Student: The target is an FHA domain-containing protein from Actinomycetota: MAVPILIFIHGPLAGKRIDLADDEHTVGRGDKNDIIVNDPLASRVHAIFMRRGGVFLLEDLGSHNGTYVNDERLHAVRQLHHGDRVGIGSSRILFEDPTQITDDSTQIADASAFAGATFTQRQIQVLRLMARGLSNKQIGERLFVSERTVKAYVSSIFEKLQVQKRAAAVASALRLGLIDMPREGDTDA

The starting minibinder is: SLLELPDDEPLWVKAPRNGGRIFFKKRRDDNGEINLYLYFRAPNKRRLFSTSREFFSTDEEMREFMEEYIEEMRRRYFGGEDLEYEYEDD

The two are predicted to dock like this:
Amino acid sequence: MAVPILIFIHGPLAGKRIDLADDEHTVGRGDKNDIIVNDPLASRVHAIFMRRGGVFLLEDLGSHNGTYVNDERLHAVRQLHHGDRVGIGSSRILFEDPTQITDDSTQIADASAFAGATFTQRQIQVLRLMARGLSNKQIGERLFVSERTVKAYVSSIFEKLQVQKRAAAVASALRLGLIDMPREGDTDA
Amino acid sequence: SLLELPDDEPLWVKAPRNGGRIFFKKRRDDNGEINLYLYFRAPNKRRLFSTSREFFSTDEEMREFMEEYIEEMRRRYFGGEDLEYEYEDD
């Protein structure tokens, strides 16, 4: 099966083509990255390209100057589509995905064949409180973080579970055994 | 308990025998809350990786999380081997 390709259009690697053959590739100017961009405006570990559930994602790893898709700065993980333009440091990169040019019938049918993501204990705590029906505000009060921070946890959980809605996240988490069904009176102080 | 992560300095924690690795980087947002960026890669045979963004009010809370996470990954995926710590300036 064809894999997505990064085509460097501008920056130190302009003209270079890199196949995204593995499930994840870190990118940055440091020598520990899977994709090394010799670009002083890129962070040493800048971002990561990931294949998950048959789609490709891009996530910023705390870069100083930001990671951009189609000139929008990322604040959360972003699904990439064929033709998207990625900005990292001074590099401008075209993302090409041949599978999105062809008939959708070539979609990967079984995302579970990848080992899936791990969940941190904080993410599990948020999932449990979601399952008990607490609002984001109430979760924030319980965990001593802002509602905005809870929304960020929820967004990360949605990405990992490949869901779009809170109820789906809880249902998926229960089905996968990440949390147990809340029992009446099972209140955590 | 002496693990430190200065703002904006990446930290790699690596299993030298098996090739597993963990990345951490701390940034503070406009409200002063700590954002910890985390990436984990298991040894290649598992093809298991994960990213997370974790949030803390204090460095102490963040360090406790990091220490527990490192030990959990060490036991579950890195065969209990001693890990190498590499700090980088950004």

All structures and outcomes here are computed by a model, with no experimental check.

How does the variant with F23M and L48E fare? Binder F23, on strand 2, packs against target V45, and loop residue L48 against target T118.

Tutor: It scores far below the starting design, which remains our reference. No reliable binding pose emerges. Both mutations alter hydrophobic contacts, but their effects cannot be separated.

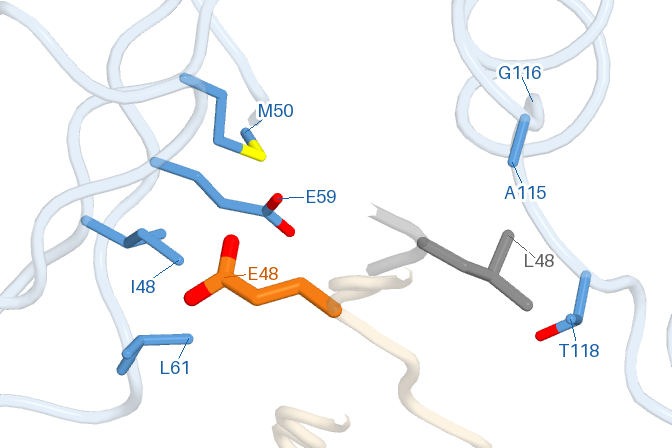
L48E, laid onto the reference pose near target T118, with the old side chain gray, the new one orange and target residues blue. Only one of the repeated predictions is pictured each time, with dashes for its possible hydrogen bonds; the discussion ignores those that don't recur across predictions.

Student: What about F23M with Y39T and R41I, both on strand 3? Y39 hydrogen-bonds to target E24 and packs against E24, T26 and I48, while R41 forms salt bridges with target E24 and D34.

Tutor: This falls far below the reference, with no dependable pose. Threonine is probably too short to cover the tyrosine's patch, and isoleucine cannot pair with acids.

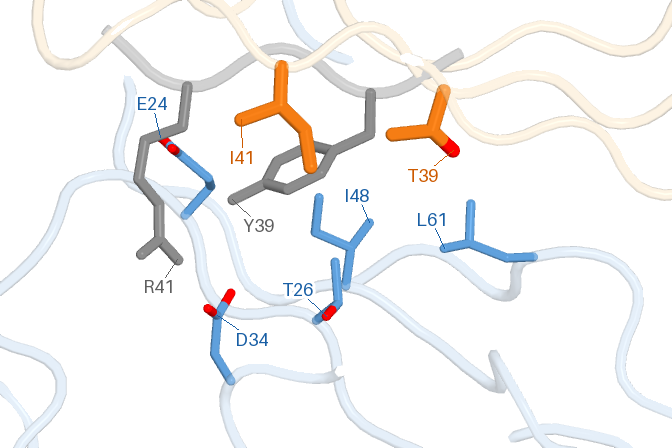
Y39T and R41I beside target E24, T26, D34 and I48.

Student: And F23L, K25R and E88R? Beside F23 on strand 2, K25 hydrogen-bonds to the backbone of target G62. On strand 5, E88 forms salt bridges with target K32 and R44.

Tutor: The variant scores far below the reference and cannot be placed with confidence. Reversing the charge beside two basic target residues is a plausible cause, though untested alone.

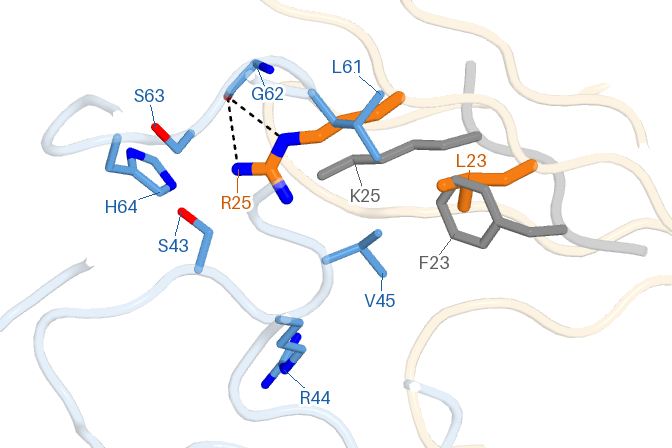
K25R and F23L near target V45, L61 and G62.

Student: Y69F and Y77K lie in the binder's helix. Both tyrosines graze target T118, and Y69 also T120.

Tutor: Together they score far below the reference, leaving the pose uncertain. Such light contacts don't explain the drop.

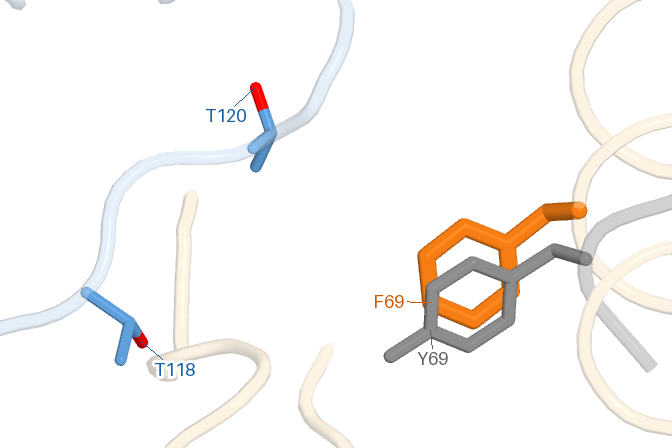
Y69F with target T118 and T120.

Student: Next come K25N and S50E. K25 contacts target G62, and S50, on strand 4, hydrogen-bonds to target T118 and K160.

Tutor: This scores above the reference and replaces it. N25 hydrogen-bonds to the backbone of target L61 and G62, while E50 packs on target T120 and bonds to the backbone of Q121. A short amide may suit that exposed backbone, but either mutation could be responsible. Strand 4 also loses three hydrogen bonds elsewhere.

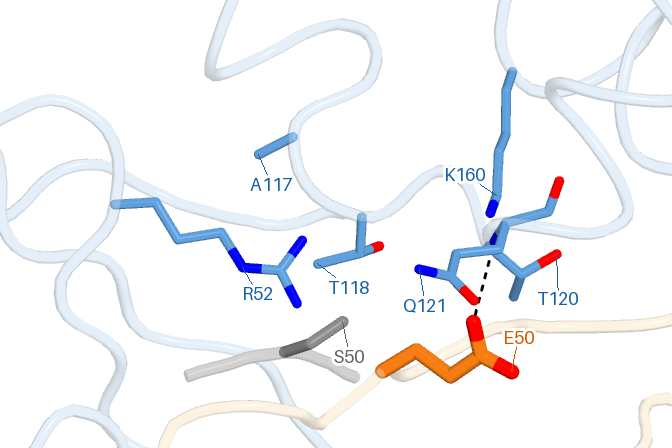
S50E among target T118, T120, Q121 and K160.

Student: What do Y39K and E54Y do? Y39 covers target E24, T26 and I48, and E54, on strand 4, now hydrogen-bonds to target Q123.

Tutor: They put the variant far below the reference, without a trustworthy pose. Lysine could pair with target E24 but lacks the ring's broad packing surface, and tyrosine may be too bulky at 54.

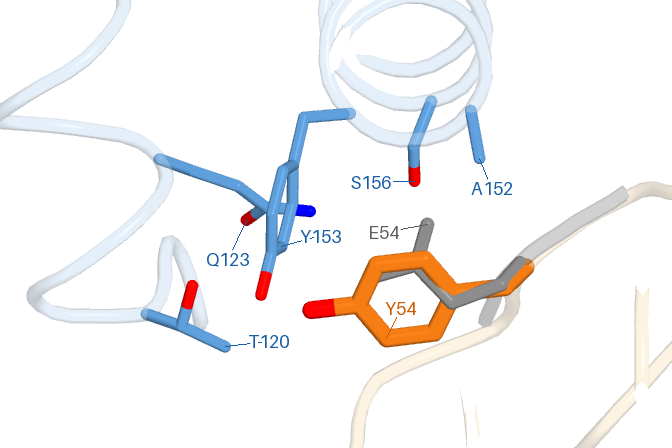
E54Y, laid onto the reference pose near target Q123, A152 and Y153.

Student: How about K14R, F23M and E54V? K14, on strand 1, sits near the like charge of target K32. F23 touches target V45, and E54 target Q123.

Tutor: The combination scores above the reference, so all three carry forward. R14 makes no lasting contact, M23 reaches target V45 and L61, and V54 packs on target A152. Binder P10 also gains packing, and binder R47 a salt bridge. Better hydrophobic fit may contribute. Evidently F23M can be tolerated, which points to its companions in the earlier drops.

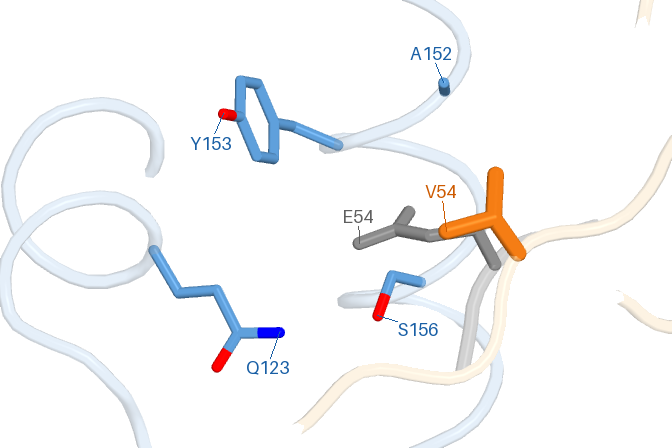
E54V near target Q123, A152 and Y153.

Student: Take P10I, R53H and T58D. P10, on strand 1, packs against target R44 and V45. R53, on strand 4, has a backbone hydrogen bond to target S156 and a salt bridge to E159. Loop residue T58 has no stable contact.

Tutor: The score is level with the reference, which stays. I10 retains only target V45, H53 keeps only the backbone bond, and D58 remains free. New salt bridges from binder E88 and D90 may offset the losses.

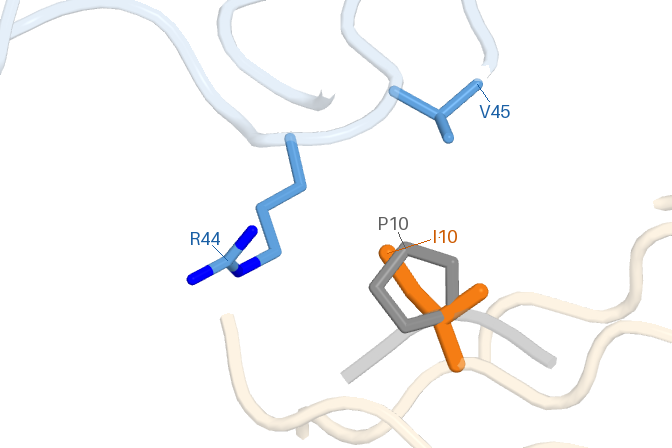
P10I with target R44 and V45.

Student: And M23Y with R47N? M23 lies against target V45 and L61, while loop residue R47 pairs with target D23.

Tutor: That lands far below the reference. Y23 touches only target V45, N47 merely brushes target D23, and binder P10 and E86 lose packing. A rigid, polar-tipped ring may fit worse than flexible methionine, though the lost salt bridge could also matter.

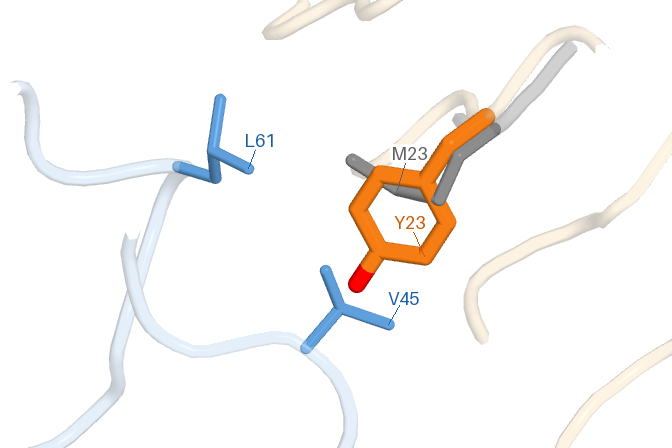
M23Y with target V45 and L61.

Student: What of S52M, R53H and D89E? S52, on strand 4, grazes target Q123 and S156. R53 pairs with target E159, and D89, on strand 5, has a backbone hydrogen bond to target R44.

Tutor: They score about even with the reference and are not kept. M52 packs on target Y153, and H53 on target E159 while retaining its backbone bond. E89 hardly reaches target R44, and binder R47 loses its salt bridge. Added packing may balance the lost polar contacts.

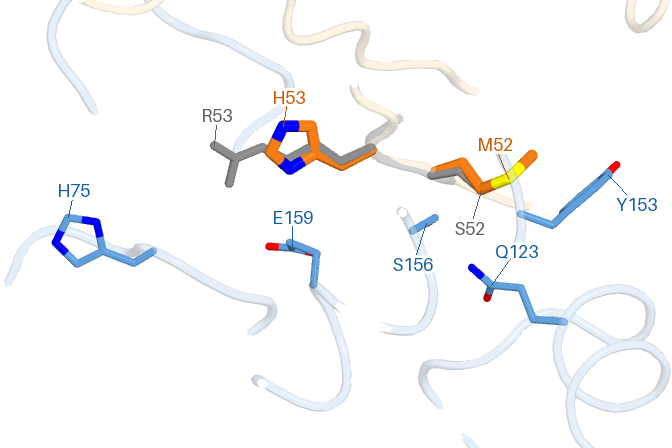
R53H and S52M near target Y153, S156 and E159.

Student: Consider R21Q, F55Y and Y69K. R21, on strand 2, bonds to the backbone of target K32 and pairs with D34. F55, on strand 4, packs on target S155 and E159, and Y69 skims target Y153.

Tutor: This variant scores below the reference. None of the new residues holds a contact, and binder E50, F56 and E64 lose interactions too. Glutamine cannot replace arginine's charge, which may be part of the cost.

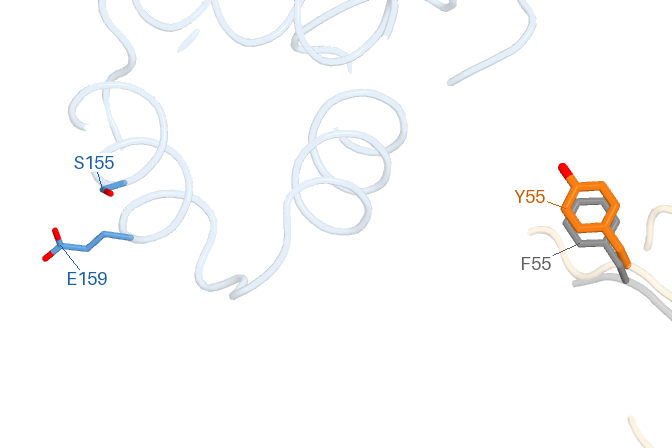
F55Y with target S155 and E159.

Student: Suppose S52M and R53H come with E68D instead? Helix residue E68 hydrogen-bonds to target S146 and T149.

Tutor: The score roughly matches the reference, so nothing carries forward. M52 again meets target Y153, while H53 makes only glancing contact. D68 keeps a bond to target S146 and trades T149 for a salt bridge with R148, suggesting either acid can serve.

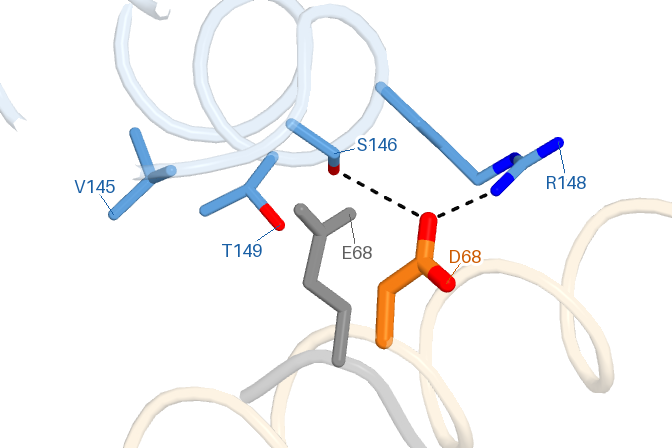
E68D beside target S146, R148 and T149.

Student: What happens with E9Q and E86L? E9, on strand 1, grazes target R44. E86, on strand 5, packs against target K32 and forms a salt bridge with it.

Tutor: They score on a par with the reference, which stands. Q9 remains peripheral and L86 still packs on the lysine. That salt bridge seems dispensable, although a new one between binder D90 and target R29 may compensate.

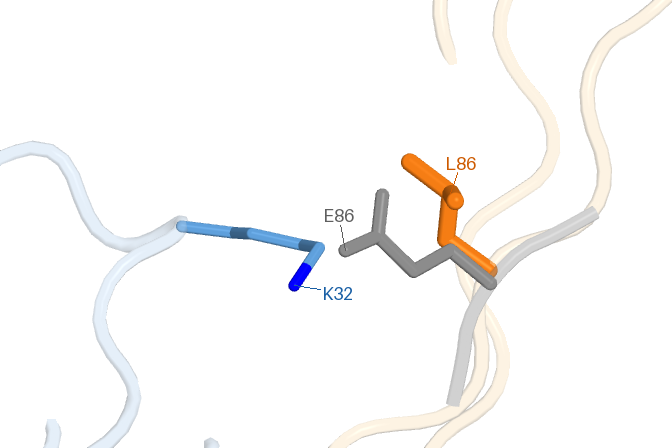
E86L with target K32.

Student: And T51W with E88V? T51, on strand 4, packs on target I48 and hydrogen-bonds to E59. E88 rests on target R44, near the like charge of D31.

Tutor: The pair scores below the reference. W51 keeps the bond to target E59 and leaves I48 for M50, R52, L57 and T118. V88 packs and backbone-bonds with target R44, while binder D89 loses its bond. The contacts don't explain the decline, but touching more residues need not mean fitting better.

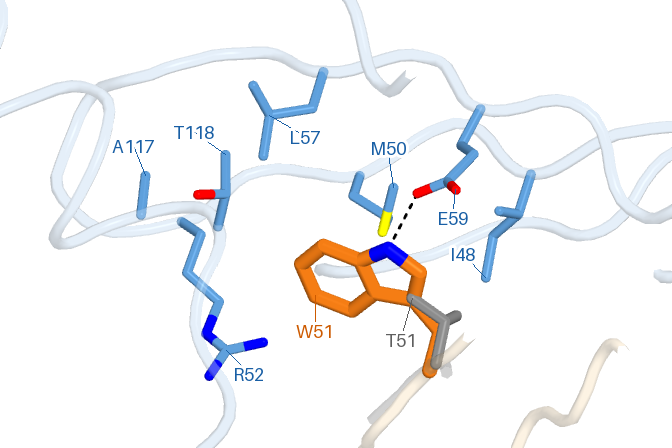
T51W among target I48, M50, R52, L57, E59 and T118.

Student: How do W12Y, R27S and D89E compare? W12, on strand 1, packs on target K32 and V45. R27, on strand 2, packs on target G62, and D89 bonds to target R44.

Tutor: They score far below the reference. Y12 keeps both partners, but S27 loses contact and E89 scarcely meets target R44. Binder R21 and F65 also lose interactions. D89E appeared in a level variant, so the smaller side chains at 12 and 27 are likelier causes.

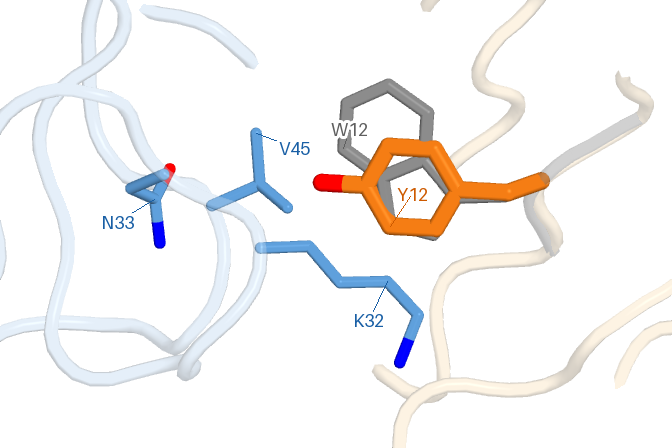
W12Y near target K32 and V45, with the old binder laid onto the new pose.

Student: What about P10T, S52M and R76E? P10 packs on target R44 and V45, S52 grazes target Q123 and S156, and helix residue R76 sits near target R122.

Tutor: This scores above the reference and takes its place. T10 only brushes target V45, M52 packs on target Q123 and Y153, and E76 has no persistent contact. Binder T51 regains a backbone bond to target K160. Relieving repulsion between the arginines may help, as may the new packing, but S52M also appeared in two level variants and earns no sole credit.

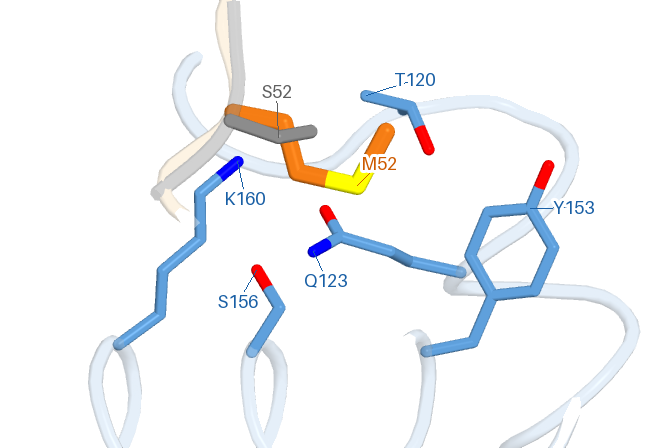
S52M near target Q123, Y153 and S156.

Student: And Y39Q with E50Q? Y39 still covers target E24, T26 and I48, while E50 packs on target T120.

Tutor: The score drops far below the reference. Q50 keeps its packing, but Q39 loses the hydrogen bond and only skims target T26 and I48. Binder R21 and E68 also lose contacts. Every replacement of Y39 so far accompanies a large drop, suggesting its ring matters, although none comes alone.

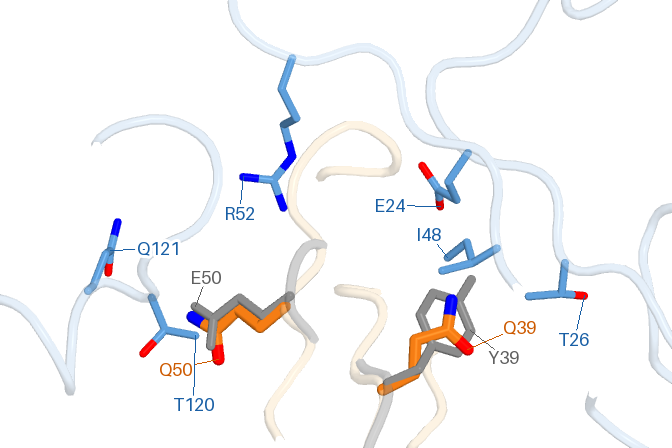
Y39Q and E50Q near target E24, T26, I48 and T120.

Student: How do R53M and Y77L fare? R53 contacts target S156 and E159, and Y77 grazes target Q121.

Tutor: They score below the reference. M53 keeps the backbone bond but swaps the salt bridge for packing, and L77 makes no regular contact. Histidine at 53 lost that bridge in level variants, so the cause may be methionine itself or the missing tyrosine.

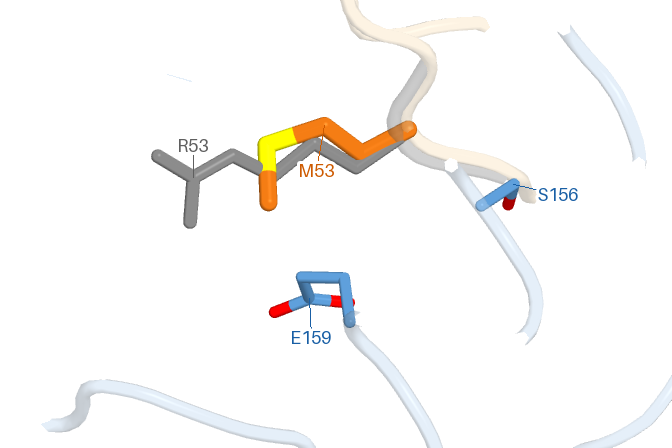
R53M with target S156 and E159.

Student: Which design is best overall, and what does this target want?

Tutor: The best carries P10T, K14R, F23M, K25N, S50E, S52M, E54V and R76E. It scores far above the start, with a confidently predicted interface: SLLELPDDETLWVRAPRNGGRIMFNKRRDDNGEINLYLYFRAPNKRRLFETMRVFFSTDEEMREFMEEYIEEMRREYFGGEDLEYEYEDD

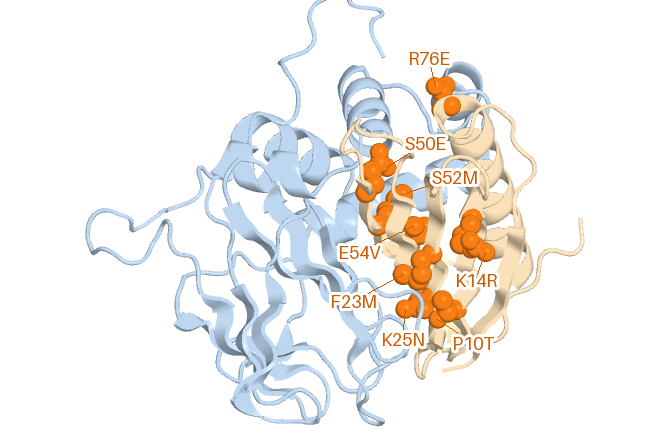
The final complex, with the target pale blue, the binder pale orange and mutated side chains as orange spheres.

Against the target's strands and loops, the predictions favor aromatic binder residues at 12, 39 and 49, methionine at 23 over target V45 and L61, and asparagine at 25 for backbone hydrogen bonds. They retain binder R21 and R41 facing target acids, R27 reaching target G62, and acidic E88 and D90 near target K32 and R29.

Against the target's helices, they favor hydrophobic binder M52, V54, F56 and F65 around target A152 and Y153, with binder glutamates at 60, 64, 68 and 72 meeting target R148, S146 and R122.

They argue against replacing binder Y39, shortening R27, putting tryptophan at 51, or placing positive charge at 88. Since mutations always come in groups, each of these preferences remains an inference.